Scientist: What surface of the target does this antibody cover?

Colleague: A mostly helical patch on a YdhG-like domain-containing protein from Clostridia, mixing polar and nonpolar side chains. All structures and outcomes here are computed predictions, and none is measured.

Scientist: These are the sequences, numbered sequentially along each chain.

Target: MGAASVPEYVASLNEEQQRHIRAFIGFMNTEFPQLTNKISFSMPMWLVGKKMNEGYVAISAAKNHFSIHFSDEAFLNGLAESLPACKKGKRCINIKYGDEKSLHVVEESISDFLKLYHS

Starting antibody Fv: VH: QVQLVQSGAEVKKPGASVKVSCKASGYNSEFILVSWVRQAPGQGIEWMGWIVILNGKTNYAQKVQGRVTMTTDRSTSTAYMDLRSLRSDDTAVYYCARVYIFALSGGGYFYYIDVWGQGTTVTVSS VL: DVVMTQSPLSLPVTLGQPASISCRSSQSLLHSNGYNYLNWFQQRPGQSPRRLIYKASDRVSGVPDRFSGSGSGTDFTLKISRVEAEDVGFYYCMQSLHSPPTFGGGTKVEIK

Co-folded model of the target and the binder:
Amino acid sequence: MGAASVPEYVASLNEEQQRHIRAFIGFMNTEFPQLTNKISFSMPMWLVGKKMNEGYVAISAAKNHFSIHFSDEAFLNGLAESLPACKKGKRCINIKYGDEKSLHVVEESISDFLKLYHS
Amino acid sequence: QVQLVQSGAEVKKPGASVKVSCKASGYNSEFILVSWVRQAPGQGIEWMGWIVILNGKTNYAQKVQGRVTMTTDRSTSTAYMDLRSLRSDDTAVYYCARVYIFALSGGGYFYYIDVWGQGTTVTVSS
Amino acid sequence: DVVMTQSPLSLPVTLGQPASISCRSSQSLLHSNGYNYLNWFQQRPGQSPRRLIYKASDRVSGVPDRFSGSGSGTDFTLKISRVEAEDVGFYYCMQSLHSPPTFGGGTKVEIK
Repeated sequence: MGAASVPEYVASLNEEQQRHIRAFIGFMNTEFPQLTNKISFSMPMWLVGKKMNEGYVAISAAKNHFSIHFSDEAFLNGLAESLPACKKGKRCINIKYGDEKSLHVVEESISDFLKLYHS
Repeated sequence: QVQLVQSGAEVKKPGASVKVSCKASGYNSEFILVSWVRQAPGQGIEWMGWIVILNGKTNYAQKVQGRVTMTTDRSTSTAYMDLRSLRSDDTAVYYCARVYIFALSGGGYFYYIDVWGQGTTVTVSS
Repeated sequence: DVVMTQSPLSLPVTLGQPASISCRSSQSLLHSNGYNYLNWFQQRPGQSPRRLIYKASDRVSGVPDRFSGSGSGTDFTLKISRVEAEDVGFYYCMQSLHSPPTFGGGTKVEIK
């Protein structure tokens, strides 16, 4: 439960989960190498600014989906409007494993959002 | 919750300029993109442009390009819209709104507005 | 730009009776993802606009169920099943799919 590092978190996952989580981590680290990726609230998290209220993106694996978490609730509400196949949680959006179409929309939206506010 | 509070009504002569303010308050987030729109009497709402409060990046509508300057004061979370060379057809209620832009699968984008200012009436009369 | 045409421009209604507002778009608002990117906003006298309906038919959380949206492609309708005094004000449709986003001219709802 309490993985101390991102590699430890990923190592605790099954093969399908690892594949999807590694792919998202790769996307974030390639697109935003300036952001620090570390464990927070028991999941891999990127702080977008210096403080939590300046923003974060995080990812967690569940049995049948992975969840992408955002600090900005309005961003999530709008993102959910673009994704008919995904369910929105309070501070996350759930993407089924293998749903590459939804994942690409999320990745493009994250990229546009972060570049607009933090480039 | 985020609230957007705008400056008060203005009466101007043709050729003057006006500067409208829009202060974000309540929930302090640096993730604020402010769009400016306006509505002339009896007309639809017209998009003027947007600005990011954090870094001052702007995008202006073609119709007002060259006459508008949007700026920010990050320390007060305030956006400003300065419209110059006023004409009688600039008489309108001016609104600021918080906006997000999202990509869509299959191409294109959509625009999401979550909160609006109360509006600022600008009257341009000779 | 996409033209949004609302009708009627003025809508006097009797309290407790239904009201219906039409909106037509010069271009389709139906995306290949199956959603129509049409929004309805309400502006009460002296207040800021608020979003009532998104994706043509989905109510924003906290919006009373007497408000309903319908339509697809280019033709959309907002209905108020039983008008209340607090429903007085302007109603706007807005397309959010095409750049720039554009609004209808508005419909003024009044109690007669």

Each mutant is compared with the parent, the best design so far. What does heavy-chain F102K do in CDR-H3?

Colleague: It ranks lower. Lysine trades an aromatic ring for a flexible, charged side chain, but neither antibody is placed reliably enough for contacts to explain the drop.

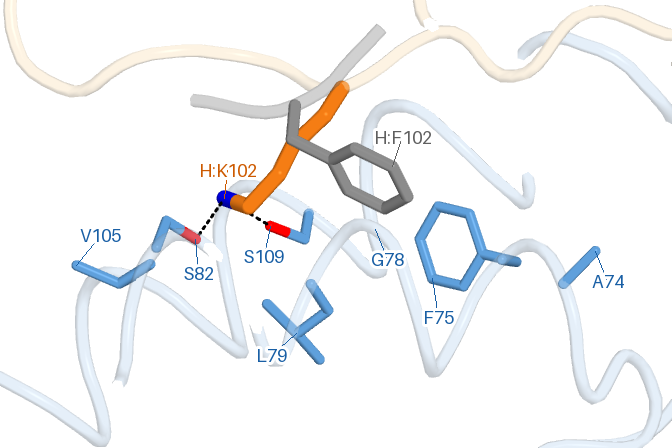
Heavy-chain F102K, with the old side chain gray, the new one orange and target residues, including F75, G78 and L79, blue. Each close-up shows one of several predicted models, with close polar atoms joined by dashes; the discussion ignores those that don't recur across predictions.

Scientist: And heavy-chain Y100D, in the same loop?

Colleague: The change is computed to be unfavorable. A short acid replaces a large aromatic, and the binding position remains uncertain.

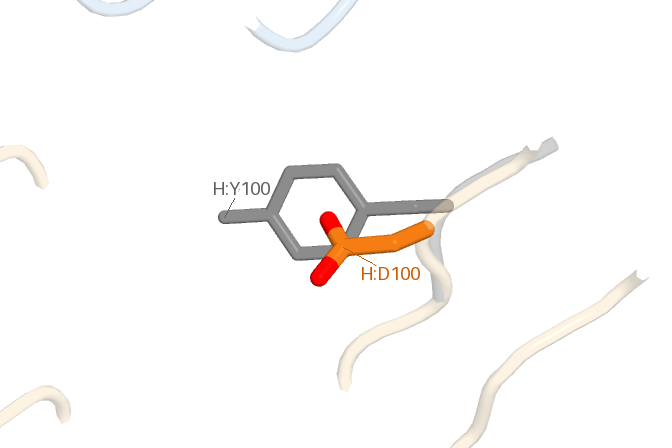
Heavy-chain Y100D, with the parent overlaid on the new pose and no target residue close enough to draw.

Scientist: What about a bigger ring, with heavy-chain F102W?

Colleague: That also ranks lower. Aromatic character alone seems insufficient here, though there is no dependable pose to show why.

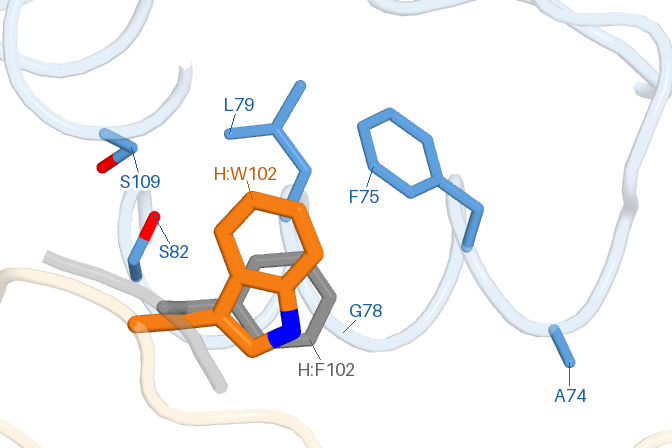
Heavy-chain F102W beside target F75, G78 and L79.

Scientist: How does heavy-chain F110P fare, further along CDR-H3?

Colleague: It is expected to be a weaker binder. Proline restricts the backbone and might distort the loop, but the placement is again unresolved. The starting design remains the parent.

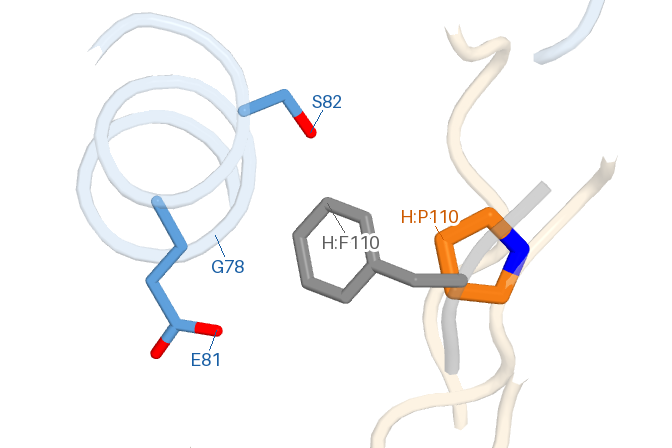
Heavy-chain F110P with target G78, E81 and S82.

Scientist: What happens with light-chain Y37F, in CDR-L1?

Colleague: It ranks far higher and becomes the parent. The antibody now has a pose whose contacts can be read, yet light-chain F37 makes no consistent contact with the target. Removing the hydroxyl may act indirectly through the neighboring loops, but the contacts don't explain the gain.

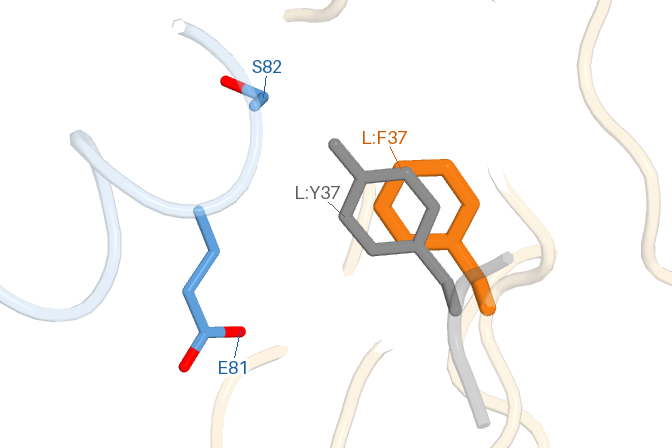
Light-chain Y37F with target E81 and S82.

Scientist: On that parent, what does heavy-chain F110N do?

Colleague: It is computed to be unfavorable. Phenylalanine rests against target S82, whereas asparagine only grazes G78, E81 and S82. Elsewhere, heavy-chain Y27 and L104 gain packing on target S71 and S82 respectively, and light-chain Y35 swaps packing on target S82 for a hydrogen bond to the P84 backbone. These apparently don't make up for the ring.

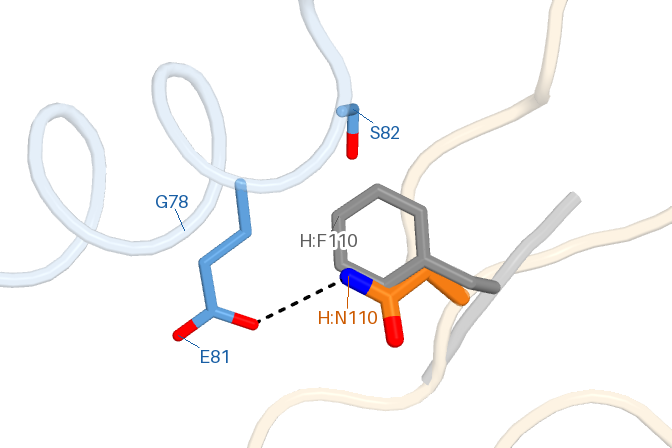
Heavy-chain F110N beside target G78, E81 and S82.

Scientist: And next door, heavy-chain Y109R?

Colleague: This mutant ranks higher and is carried forward. Tyrosine hydrogen-bonds to target E108, while arginine forms salt bridges with both E108 and D112. Those acids lie one helical turn apart, so a long, positive side chain can reach both. That likely outweighs the packing lost by heavy-chain F31 on target G55 and F113, and by light-chain Y35 on target S82.

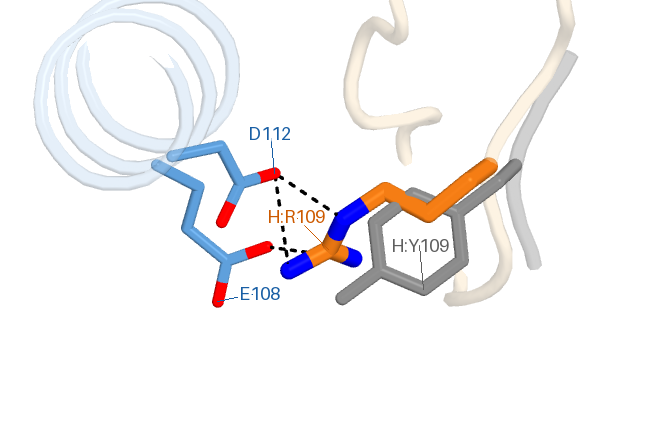
Heavy-chain Y109R with target E108 and D112.

Scientist: What about heavy-chain F31I, in CDR-H1?

Colleague: It ranks about level, so the parent stays. Phenylalanine lies against target E54 and Y117, and its backbone hydrogen-bonds to Y117. Isoleucine keeps no stable contact, but a new hydrogen bond from heavy-chain K57 to target S119 may compensate.

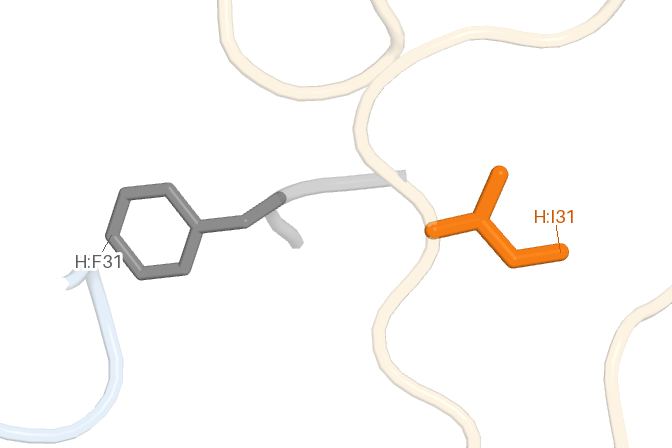
Heavy-chain F31I, with the parent overlaid on the new pose and no target residue within drawing range.

Scientist: How does heavy-chain D114F do, at the base of CDR-H3?

Colleague: Weaker binding is expected. Aspartate only brushes target A74, while phenylalanine packs against it. Heavy-chain F31 also gains target F113, and light-chain K55 gains target E81. The added contacts don't explain the drop; perhaps the aspartate supports the loop's shape.

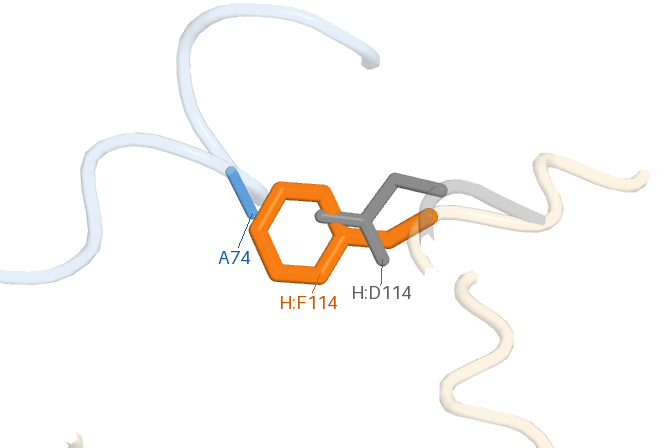
Heavy-chain D114F beside target A74.

Scientist: And heavy-chain I32F, in CDR-H1?

Colleague: It ranks lower. Isoleucine has a glancing contact with target Y117, and phenylalanine has an equally faint one with F113. The extra bulk earns no real packing on the target.

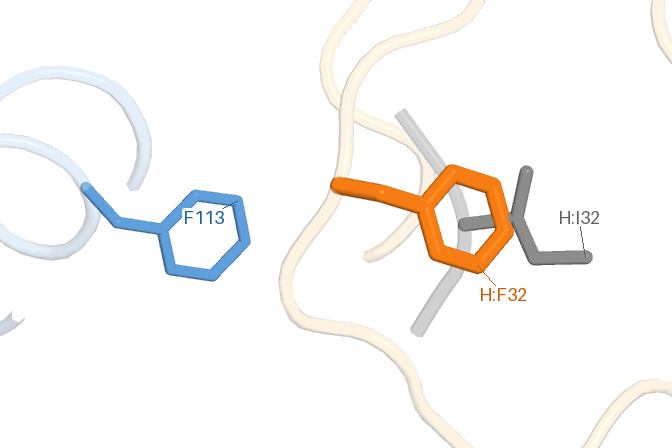
Heavy-chain I32F with target F113, the parent overlaid on the new pose.

Scientist: What if that side chain is removed, with heavy-chain I32G?

Colleague: That too is computed to be unfavorable. The faint contact with target Y117 goes, although heavy-chain N28 gains a hydrogen bond to the target S71 backbone and heavy-chain F31 settles against target F113. Since both larger and smaller replacements lose, isoleucine may be the size that holds this loop in shape.

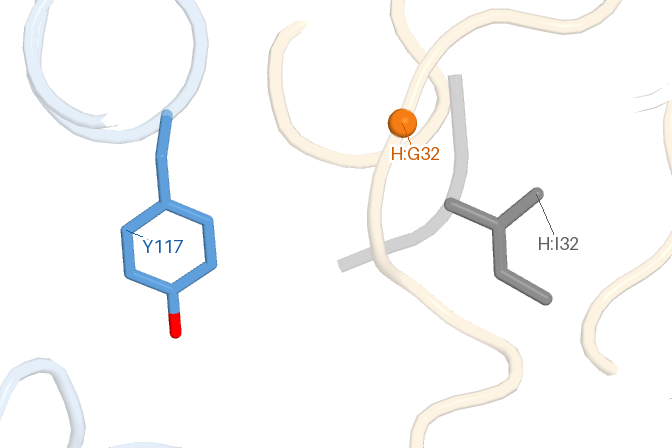
Heavy-chain I32G with target Y117.

Scientist: What does heavy-chain F31L do?

Colleague: The ranking is essentially unchanged, and the parent is kept. Like isoleucine, leucine gives up the contacts with target E54 and Y117, this time with nothing gained elsewhere. That suggests those contacts contribute little.

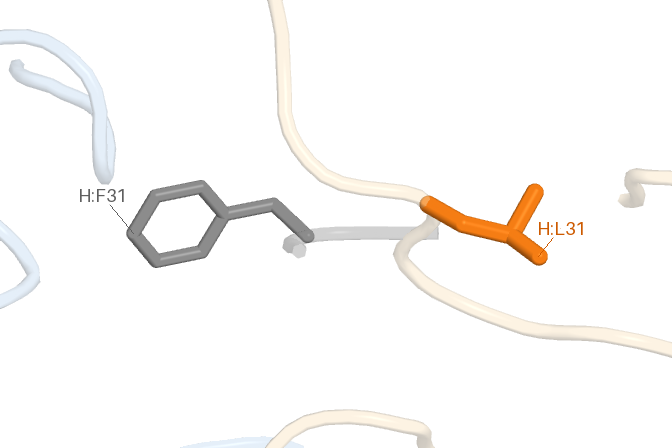
Heavy-chain F31L, with the parent overlaid on the new pose and no target residue near enough to show.

Scientist: And heavy-chain L54I, in CDR-H2?

Colleague: It is computed to be roughly neutral and isn't adopted. Both isomers sit against target Y117, whose ring seems to accept either branching pattern.

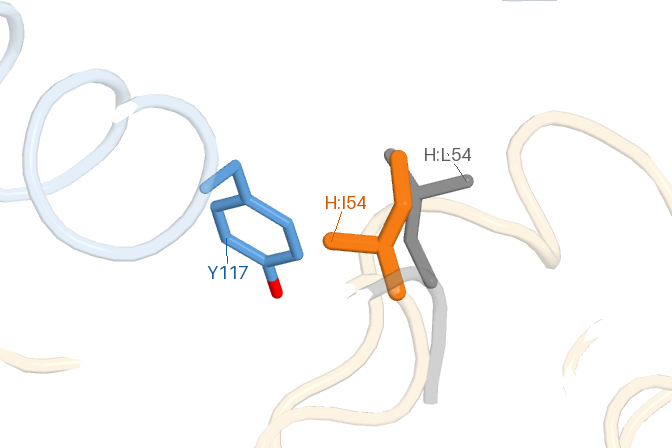
Heavy-chain L54I beside target Y117.

Scientist: How about light-chain K55Y, in CDR-L2?

Colleague: Similar binding is expected, so lysine stays. It scarcely reaches target E81, whereas tyrosine packs against E81 and P84 and hydrogen-bonds to the E81 backbone. Losing a positive charge near an acid may offset those gains.

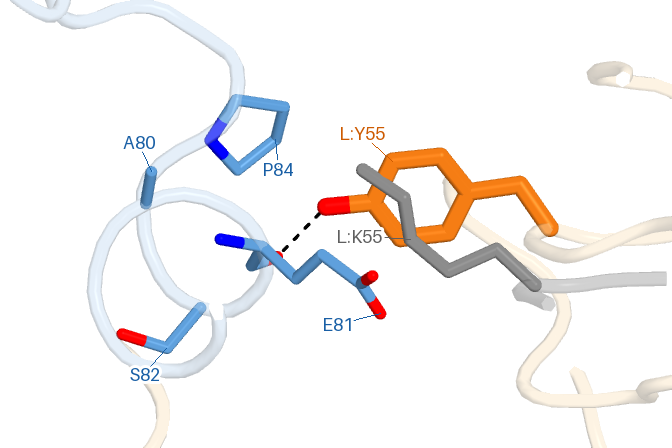
Light-chain K55Y with target A80, E81, S82 and P84.

Scientist: What happens with heavy-chain F110R, in CDR-H3?

Colleague: It ranks higher and becomes the parent. By this stage, phenylalanine packs against target E81 and S82. Arginine keeps the packing on E81, adds a salt bridge to it, and hydrogen-bonds to S82 and the G78 backbone. Heavy-chain Y27 also gains packing on target S71, and the heavy-chain A103 backbone hydrogen-bonds to target S82. Unlike proline or asparagine, arginine plausibly offers both the length to pack and a complementary charge.

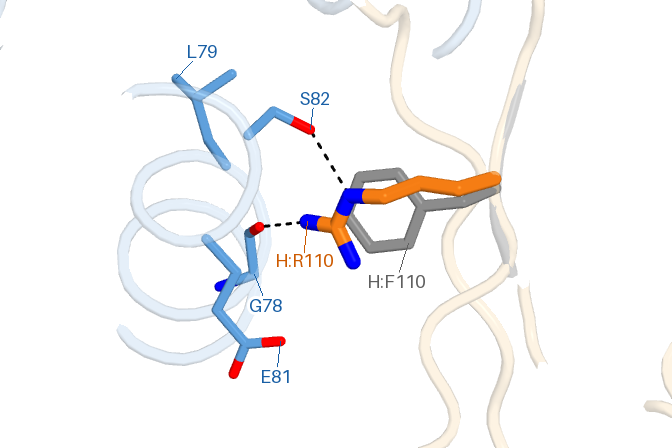
Heavy-chain F110R with target G78, L79, E81 and S82.

Scientist: And heavy-chain Y100L, in the same loop?

Colleague: It ranks about the same, so tyrosine stays. Leucine loses the hydrogen bond and packing with target D72 but still covers A74, F75 and F113. Heavy-chain L33 gains packing on target L116, and light-chain K55 hydrogen-bonds to the target E81 backbone. Nonpolar bulk may be what matters, which would also fit the earlier drop with aspartate.

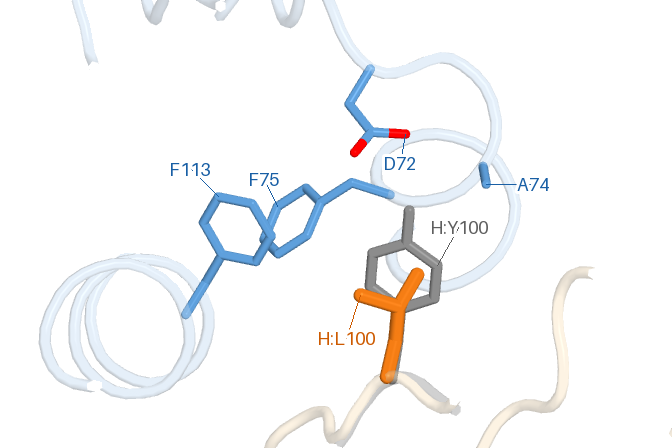
Heavy-chain Y100L with target D72, A74, F75 and F113.

Scientist: Which design is best overall?

Colleague: The one combining light-chain Y37F with heavy-chain Y109R and F110R. It ranks far higher than the start, and its interface is predicted with confidence.

Final antibody Fv: VH: QVQLVQSGAEVKKPGASVKVSCKASGYNSEFILVSWVRQAPGQGIEWMGWIVILNGKTNYAQKVQGRVTMTTDRSTSTAYMDLRSLRSDDTAVYYCARVYIFALSGGGRRYYIDVWGQGTTVTVSS VL: DVVMTQSPLSLPVTLGQPASISCRSSQSLLHSNGYNFLNWFQQRPGQSPRRLIYKASDRVSGVPDRFSGSGSGTDFTLKISRVEAEDVGFYYCMQSLHSPPTFGGGTKVEIK

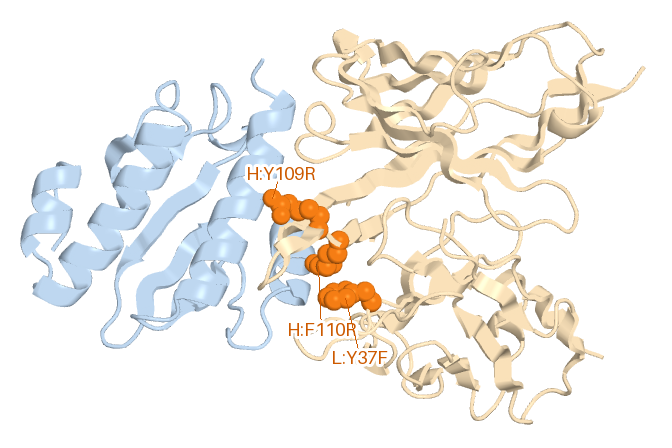
The whole final complex, with the target pale blue, the antibody pale orange and the changed side chains as orange spheres.

Scientist: So what does this target want from a binder?

Colleague: The predictions favor long, positive side chains facing its acids: heavy-chain R109 at target E108 and D112, and heavy-chain R110 at target E81, which also pairs with light-chain R51.

They also favor nonpolar bulk on the adjoining surface. Tyrosine or leucine at heavy-chain 100 covers target A74, F75 and F113, while heavy-chain F102 covers target F75, G78 and L79. Leucine or isoleucine at heavy-chain 54 suits target Y117. Phenylalanine is preferred to tyrosine at light-chain 37, despite making no stable contact.

In the heavy chain, the predictions argue against aspartate at 100, lysine or tryptophan at 102, and proline or asparagine at 110, though only the asparagine is judged from a reliable pose. They also favor keeping heavy-chain I32 and D114, whose replacements rank lower even when new contacts appear.